# Minibinder mutations against a methylated-DNA--protein-cysteine methyltransferase

The target is methylated-DNA--protein-cysteine methyltransferase from unclassified Candidatus Latescibacteria, possibly a single domain of it.

Target sequence: MVPLETPFGEISIQWHNGKLEAIKLSEFKPTGQFRLRQLSVSDKQLAGLIDALAAYLSGEAIRISVPLELFGYTNFQRDVWRVVSELPYGETRTYGWVAAQLGNPGAGRAVGRALAENPFPIVVPCHRIVRADGSLGGFSAGLKWKRALLQLEGIHLN

Starting binder sequence: SEELRRLAEKVADEIERHVRRKGEKISFNEAYELILRRIKDYADPPEAEGLAFRVAARLMYRLA

Folding the sequences together gives this model.
Amino acid sequence: MVPLETPFGEISIQWHNGKLEAIKLSEFKPTGQFRLRQLSVSDKQLAGLIDALAAYLSGEAIRISVPLELFGYTNFQRDVWRVVSELPYGETRTYGWVAAQLGNPGAGRAVGRALAENPFPIVVPCHRIVRADGSLGGFSAGLKWKRALLQLEGIHLN
Amino acid sequence: SEELRRLAEKVADEIERHVRRKGEKISFNEAYELILRRIKDYADPPEAEGLAFRVAARLMYRLA
């Protein structure tokens, strides 16, 4: 477990055997600061991920790509996360759009469940999936985080 | 607007110089509110808030 302190709260990174196992976002707390200089990390891929997360949270339009630990997840979960991972920075799509990409346009609720179970928020950008009416939908770490991530990307919601 | 962005960035530069000179720390929320206060009368709330948010986030990174 590697803690990353950010202006928005703590991010906990679970990294094992060269793969990302999970990212945990604390409660949204916009009272913090980046604490990057005190981190000592020998794994170069993990250090790169930490740098990328900090840059992303500073408003930089970047793509984050690291190996993911997918053991134990269903094929449907993996397919949903793969489709969502292809979404460009600063763009949103709907739950129905994801379902249609998977060949099952009626599966919006199942897509929503798979996104709620996303263990890799930010890296798999489930915050970029919103409801057709423009409302946020859900997010595993709460809607304050989802709104903040969208605001960083320049996306305005009603 | 481009003019609003430049004002927000100028305010962030002022905050950075003040914080570094005084040796103080500033939270994201404090930076956000200071920037928003300076720009809010020049744009509709969603635009001003979004810009202040992104500029404050960038400032926090520069101060890291």

All structures and binding effects described here come from computation, and none has been measured.

## Binder helices 2 and 3

The first mutant changes binder Arg54 to Thr in helix 3, where the arginine lies against target Leu152 and Gly154. It scores below the parent sequence, here the starting design. No reliable binding arrangement emerges, perhaps because the short, branched threonine cannot reach the surface that arginine covers.

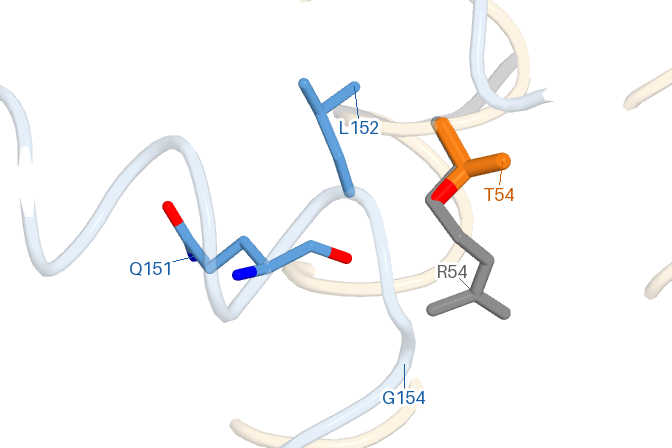
Arg54 to Thr near target Gln151, Leu152 and Gly154, with the old side chain gray, the new one orange and target residues blue. These views use one predicted model apiece and draw its polar contacts as dashes; some don't hold up in repeat predictions, and the text doesn't count them.

The next mutant combines Glu47 to Leu and Tyr61 to Phe, both in helix 3. Glu47 grazes target His156, while Tyr61 rests on target Phe34, Leu36, Ala54 and Ser58. The pair is predicted to be harmless but offers no gain, and the parent sequence stays. Leu47 remains peripheral, and Phe61 keeps these contacts except Leu36, suggesting that the ring matters more than its hydroxyl.

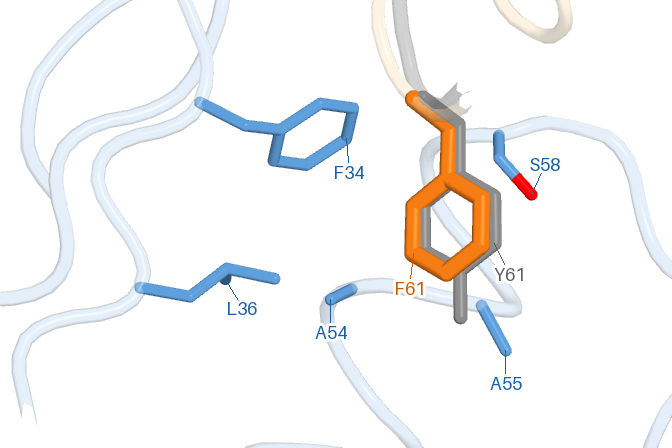
Tyr61 to Phe with target Phe34, Leu36, Ala54, Ala55 and Ser58.

Asn29 to Asp alters a helix 2 residue that touches target Pro30 and shares a backbone hydrogen bond with it. Predicted binding is stronger, and this mutant becomes the parent sequence. Asp29 keeps both interactions and adds target Thr31, while binder Ala64 gains target Leu36. Aspartate often stabilizes the first turn of a helix, which may steady this segment.

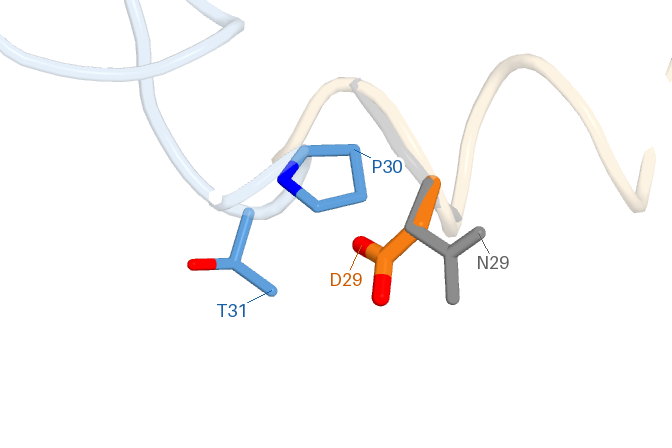
Asn29 to Asp with target Pro30 and Thr31.

Pro46 to Leu replaces a helix 3 residue that only skims target His156. The mutant scores level with the parent sequence and is not kept. Leucine makes the same marginal contact, so its hydrophobic side chain seems to find little to cover.

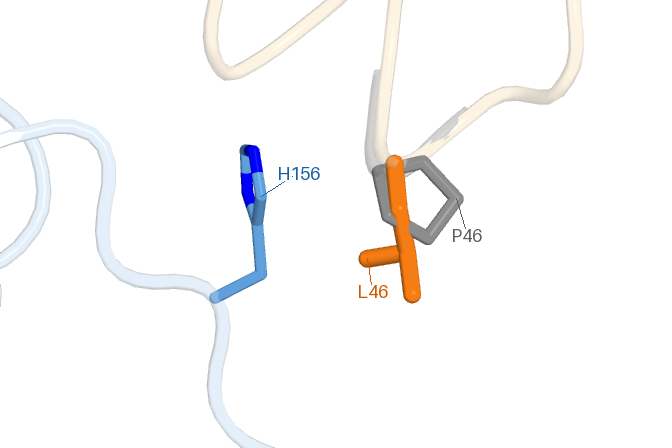
Pro46 to Leu beside target His156.

Phe28 to Tyr adds a hydroxyl to a helix 2 ring nestled against target Pro7, Phe8 and Pro30. The mutant is far inferior by the score, and its position on the target becomes uncertain. This nonpolar patch probably offers neither room nor a hydrogen-bond partner for the hydroxyl.

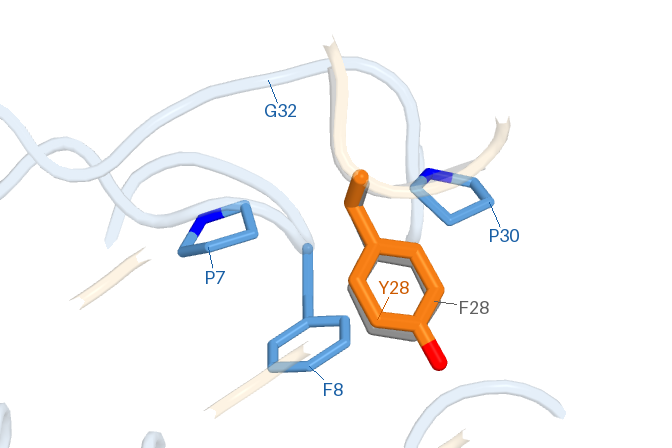
Phe28 to Tyr with target Pro7, Phe8, Pro30 and Gly32.

## Contacts around target residues 30 to 36

One mutant pairs Lys25 to Leu with Tyr61 to Asp. Lys25, in the loop before helix 2, touches target Gln33, and Tyr61 covers the patch around target Phe34 and Leu36. Together the mutations are predicted to be very harmful, and no dependable complex is modelled. Placing a small charged group on a largely nonpolar surface is a plausible cause, although the loop mutation may contribute.

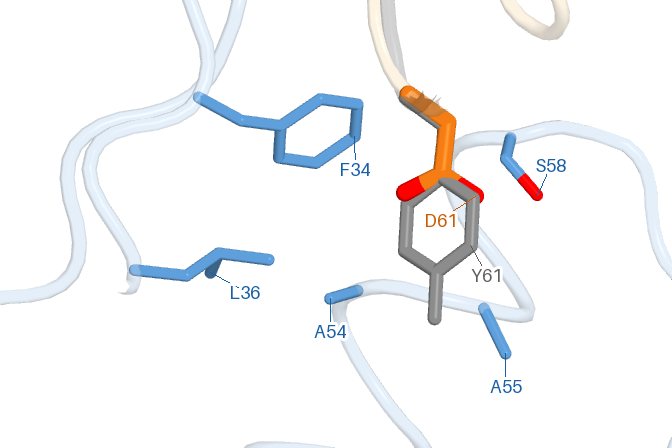
Tyr61 to Asp, laid onto the earlier design's pose, with target Phe34, Leu36, Ala54, Ala55 and Ser58.

Met60 to Tyr affects a helix 3 side chain that fits against target Pro7, Gln33 and Phe34. Predicted binding is weaker, with no well-defined placement of the binder. A rigid ring may fit poorly where flexible methionine can bend.

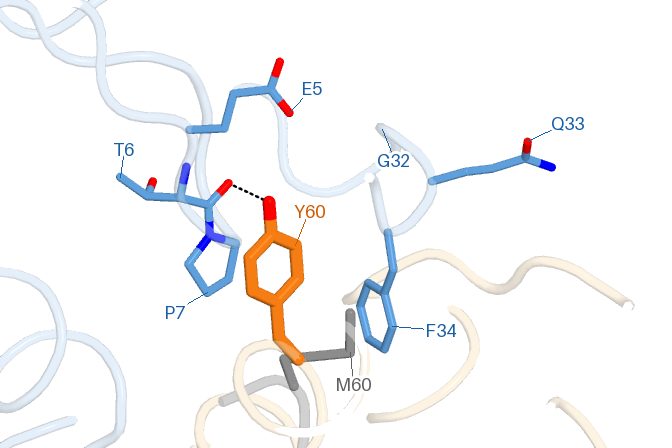
Met60 to Tyr with target residues including Pro7, Gln33 and Phe34.

Ile26 to Leu changes a loop residue whose backbone hydrogen-bonds to target Gln33. The mutation is predicted to be neutral, so Ile26 stays. The bond persists, as expected for an interaction that needs no side chain. New contacts elsewhere, binder Pro46 against target His156 and a backbone bond between binder Arg58 and target Ser58, bring no evident advantage.

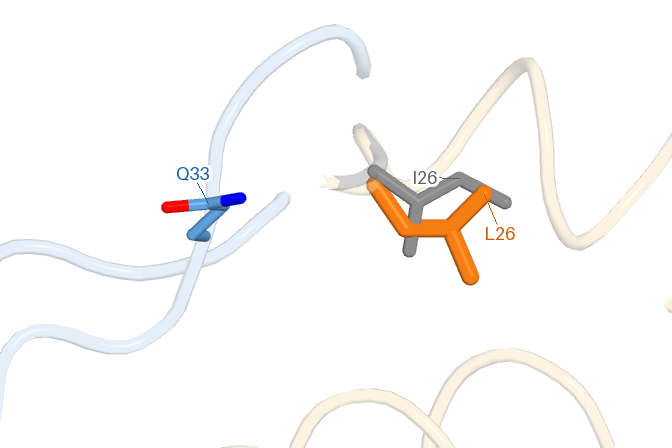
Ile26 to Leu beside target Gln33.

The following mutant combines Asp29 to Asn with Arg58 to Leu. Asp29 contacts target Pro30 and Thr31, and Arg58, in helix 3, hydrogen-bonds to target Ser58. It scores below the parent sequence and yields no trustworthy pose. The reversion presumably gives up the earlier gain, and leucine cannot hydrogen-bond through its side chain, so both may contribute.

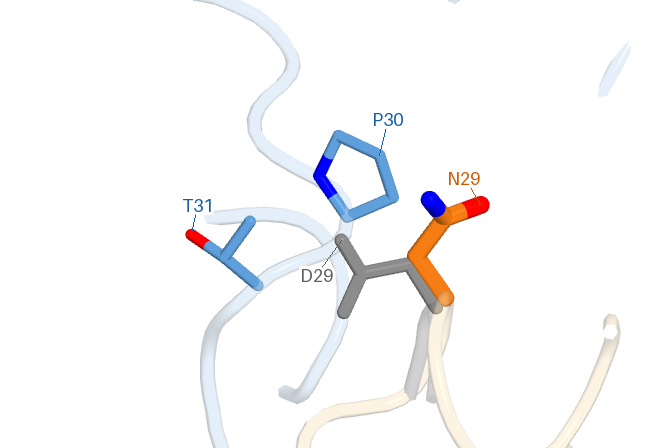
Asp29 to Asn with target Pro30 and Thr31.

Met60 to Phe puts a ring without a hydroxyl in place of the methionine against target Pro7, Gln33 and Phe34. The mutation is predicted to be harmful, and the binder's placement is unresolved. Since tyrosine behaves similarly, ring bulk or rigidity is a likelier problem than polarity.

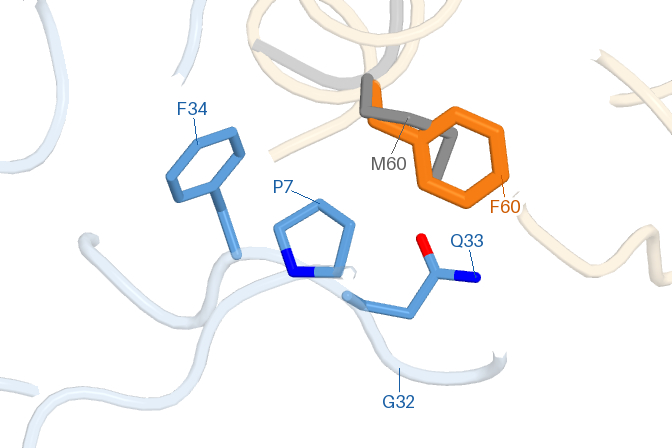
Met60 to Phe with target Pro7, Gly32, Gln33 and Phe34.

Ser27 to Tyr enlarges a loop residue that touches target Thr31. This mutant is superior by the score and becomes the parent sequence. Tyr27 extends along target Thr31, Gly32 and Gln33, while binder Lys25 leaves target Gln33 and binder Asp29 no longer presses against target Pro30. A flat ring suits the exposed backbone around a glycine, and the wider coverage probably outweighs those losses.

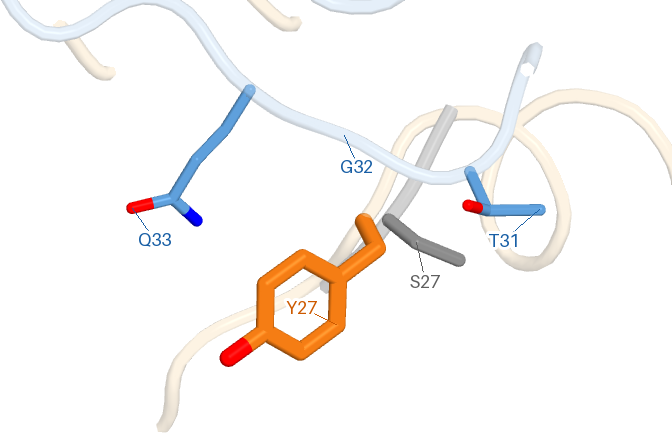
Ser27 to Tyr with target Thr31, Gly32 and Gln33.

Phe28 to Val shrinks the residue that sits on target Pro7, Phe8 and Pro30 and now also shares a backbone hydrogen bond with target Gly32. Predicted binding is much weaker, and no convincing complex forms. Valine is probably too small to fill the site. Taken with the tyrosine result, this suggests a close fit for phenylalanine.

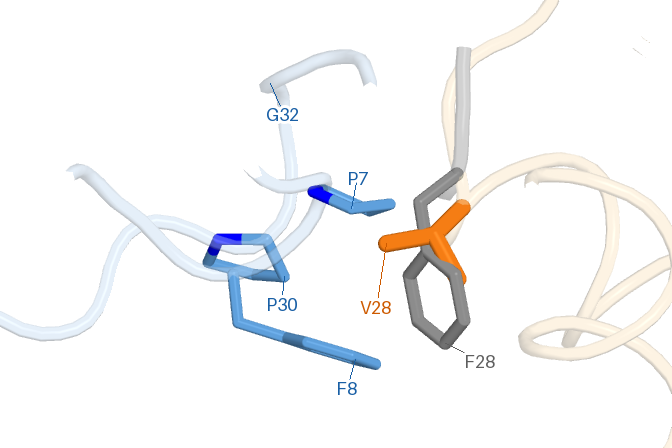
Phe28 to Val with target Pro7, Phe8, Pro30 and Gly32.

## The binder scaffold and the face of helix 3

His18 to Tyr lies in helix 1, where the histidine makes no lasting contact with the target. The mutant scores above the parent sequence and replaces it. Tyr18 makes no lasting contact either, so the interface does not explain the gain; an effect on the binder's own fold is possible.

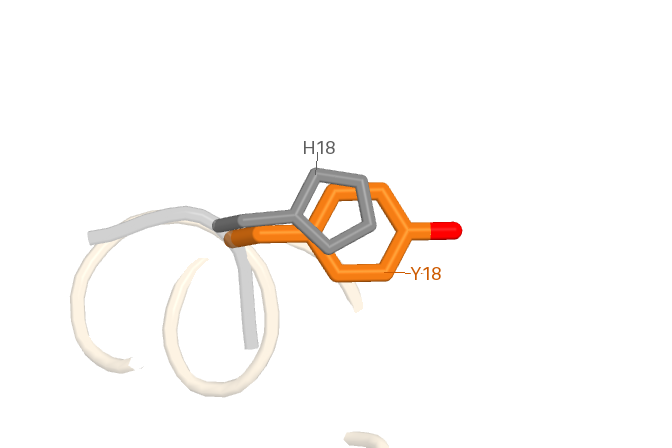
His18 to Tyr, with no target residue close enough to be drawn.

Arg58 to Thr removes a side chain that hydrogen-bonds to target Ser58 and, in this parent sequence, forms a salt bridge with target Glu60. The mutant is inferior by the score. Thr58 bonds to the backbone of target Ser58, but the salt bridge disappears. Binder Arg54 also loses a hydrogen bond to the target Leu152 backbone, and binder Tyr61 loses target Ala55. Arginine's reach and charge appear useful here, consistent with the leucine-containing mutant.

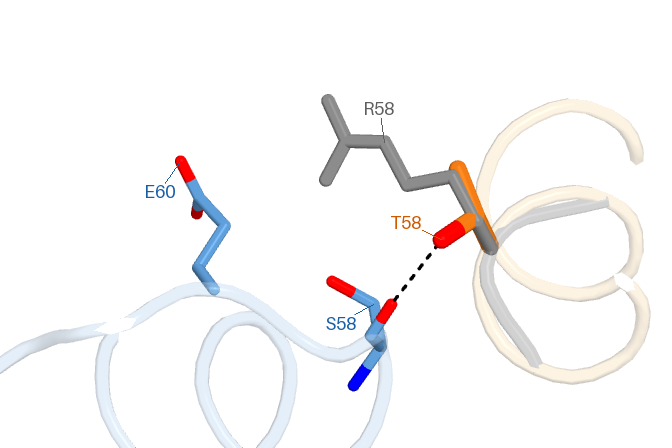
Arg58 to Thr with target Ser58 and Glu60.

Gly50 to His and Phe53 to Thr are made together in helix 3. Gly50 brushes target Gln151 and His156, whereas Phe53 is seated against target Phe8, Ala148, Gln151 and Leu152. The mutant scores far below the parent sequence. His50 hydrogen-bonds to the backbone of target Gln151 and Gly154. Thr53 bonds to target Gln151 and still touches Leu152, but misses Phe8 and Ala148. Binder Tyr27 and Phe28 also lose their hold on target Gly32. The new polar bonds probably cannot replace the aromatic packing, though neither mutation is tested alone.

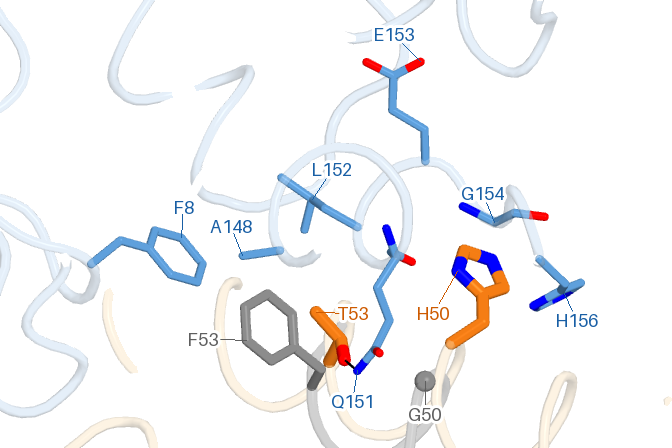
Phe53 to Thr and Gly50 to His with target residues including Phe8, Ala148, Gln151, Leu152 and Gly154.

Tyr42 to Lys, in helix 2, is combined with Pro46 to Leu. Tyr42 has no persistent target contact, and Pro46 lightly touches target His156. The pair is predicted to be helpful, and both mutations are kept. Lys42 stays off the interface, and Leu46 grazes target His156 and Leu157. Binder Arg54 packs against target Gly154 but loses its bond to the Leu152 backbone. Leu46 alone was neutral in an earlier parent sequence, so Lys42 or the combination may be responsible; the contacts give no clear explanation.

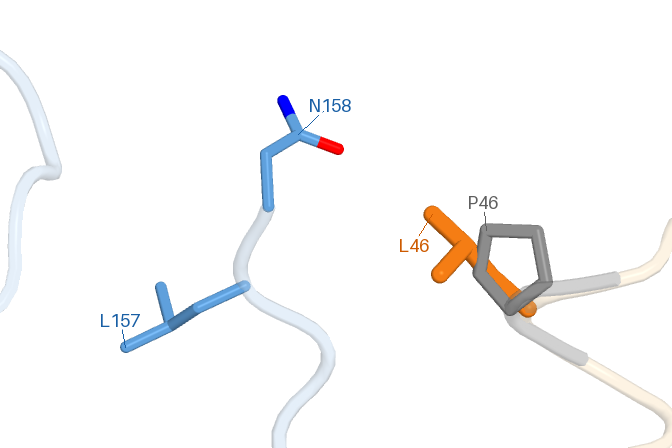
Pro46 to Leu with target Leu157 and Asn158.

## The interface as a whole

The best design carries His18 to Tyr, Ser27 to Tyr, Asn29 to Asp, Tyr42 to Lys and Pro46 to Leu. It scores far above the starting design, and its interface is modelled with confidence.

Final binder sequence: SEELRRLAEKVADEIERYVRRKGEKIYFDEAYELILRRIKDKADPLEAEGLAFRVAARLMYRLA

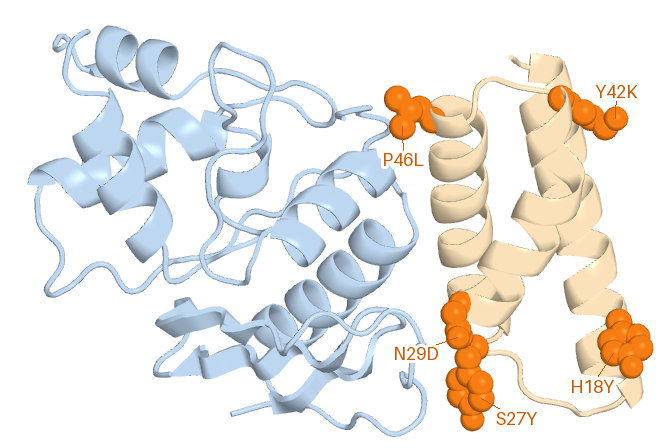
The final complex, with the target pale blue, the binder pale orange and side chains that differ from the start as orange spheres.

The predictions favor a nonpolar core of binder Phe28 against target Pro7, Phe8 and Pro30, flexible Met60 against target Pro7 and Phe34, and an aromatic residue at 61 over target Phe34. Binder Phe53, against target Phe8 and Leu152, probably belongs to this core too. Around it, they favor binder Tyr27 along target residues 31 to 33, Asp29 beside target Pro30 and Thr31, Arg54 reaching target Leu152 and Gly154, and Arg58 pairing with target Ser58 and Glu60. Binder positions 26, 46 and 47 tolerate leucine, and changes away from the interface can also help.

The predictions disfavor a hydroxyl or a smaller side chain at binder position 28, aromatic rings at 60, and shortening either arginine. On the less direct evidence of double mutants, small polar or charged residues at 53 and 61 are also best avoided.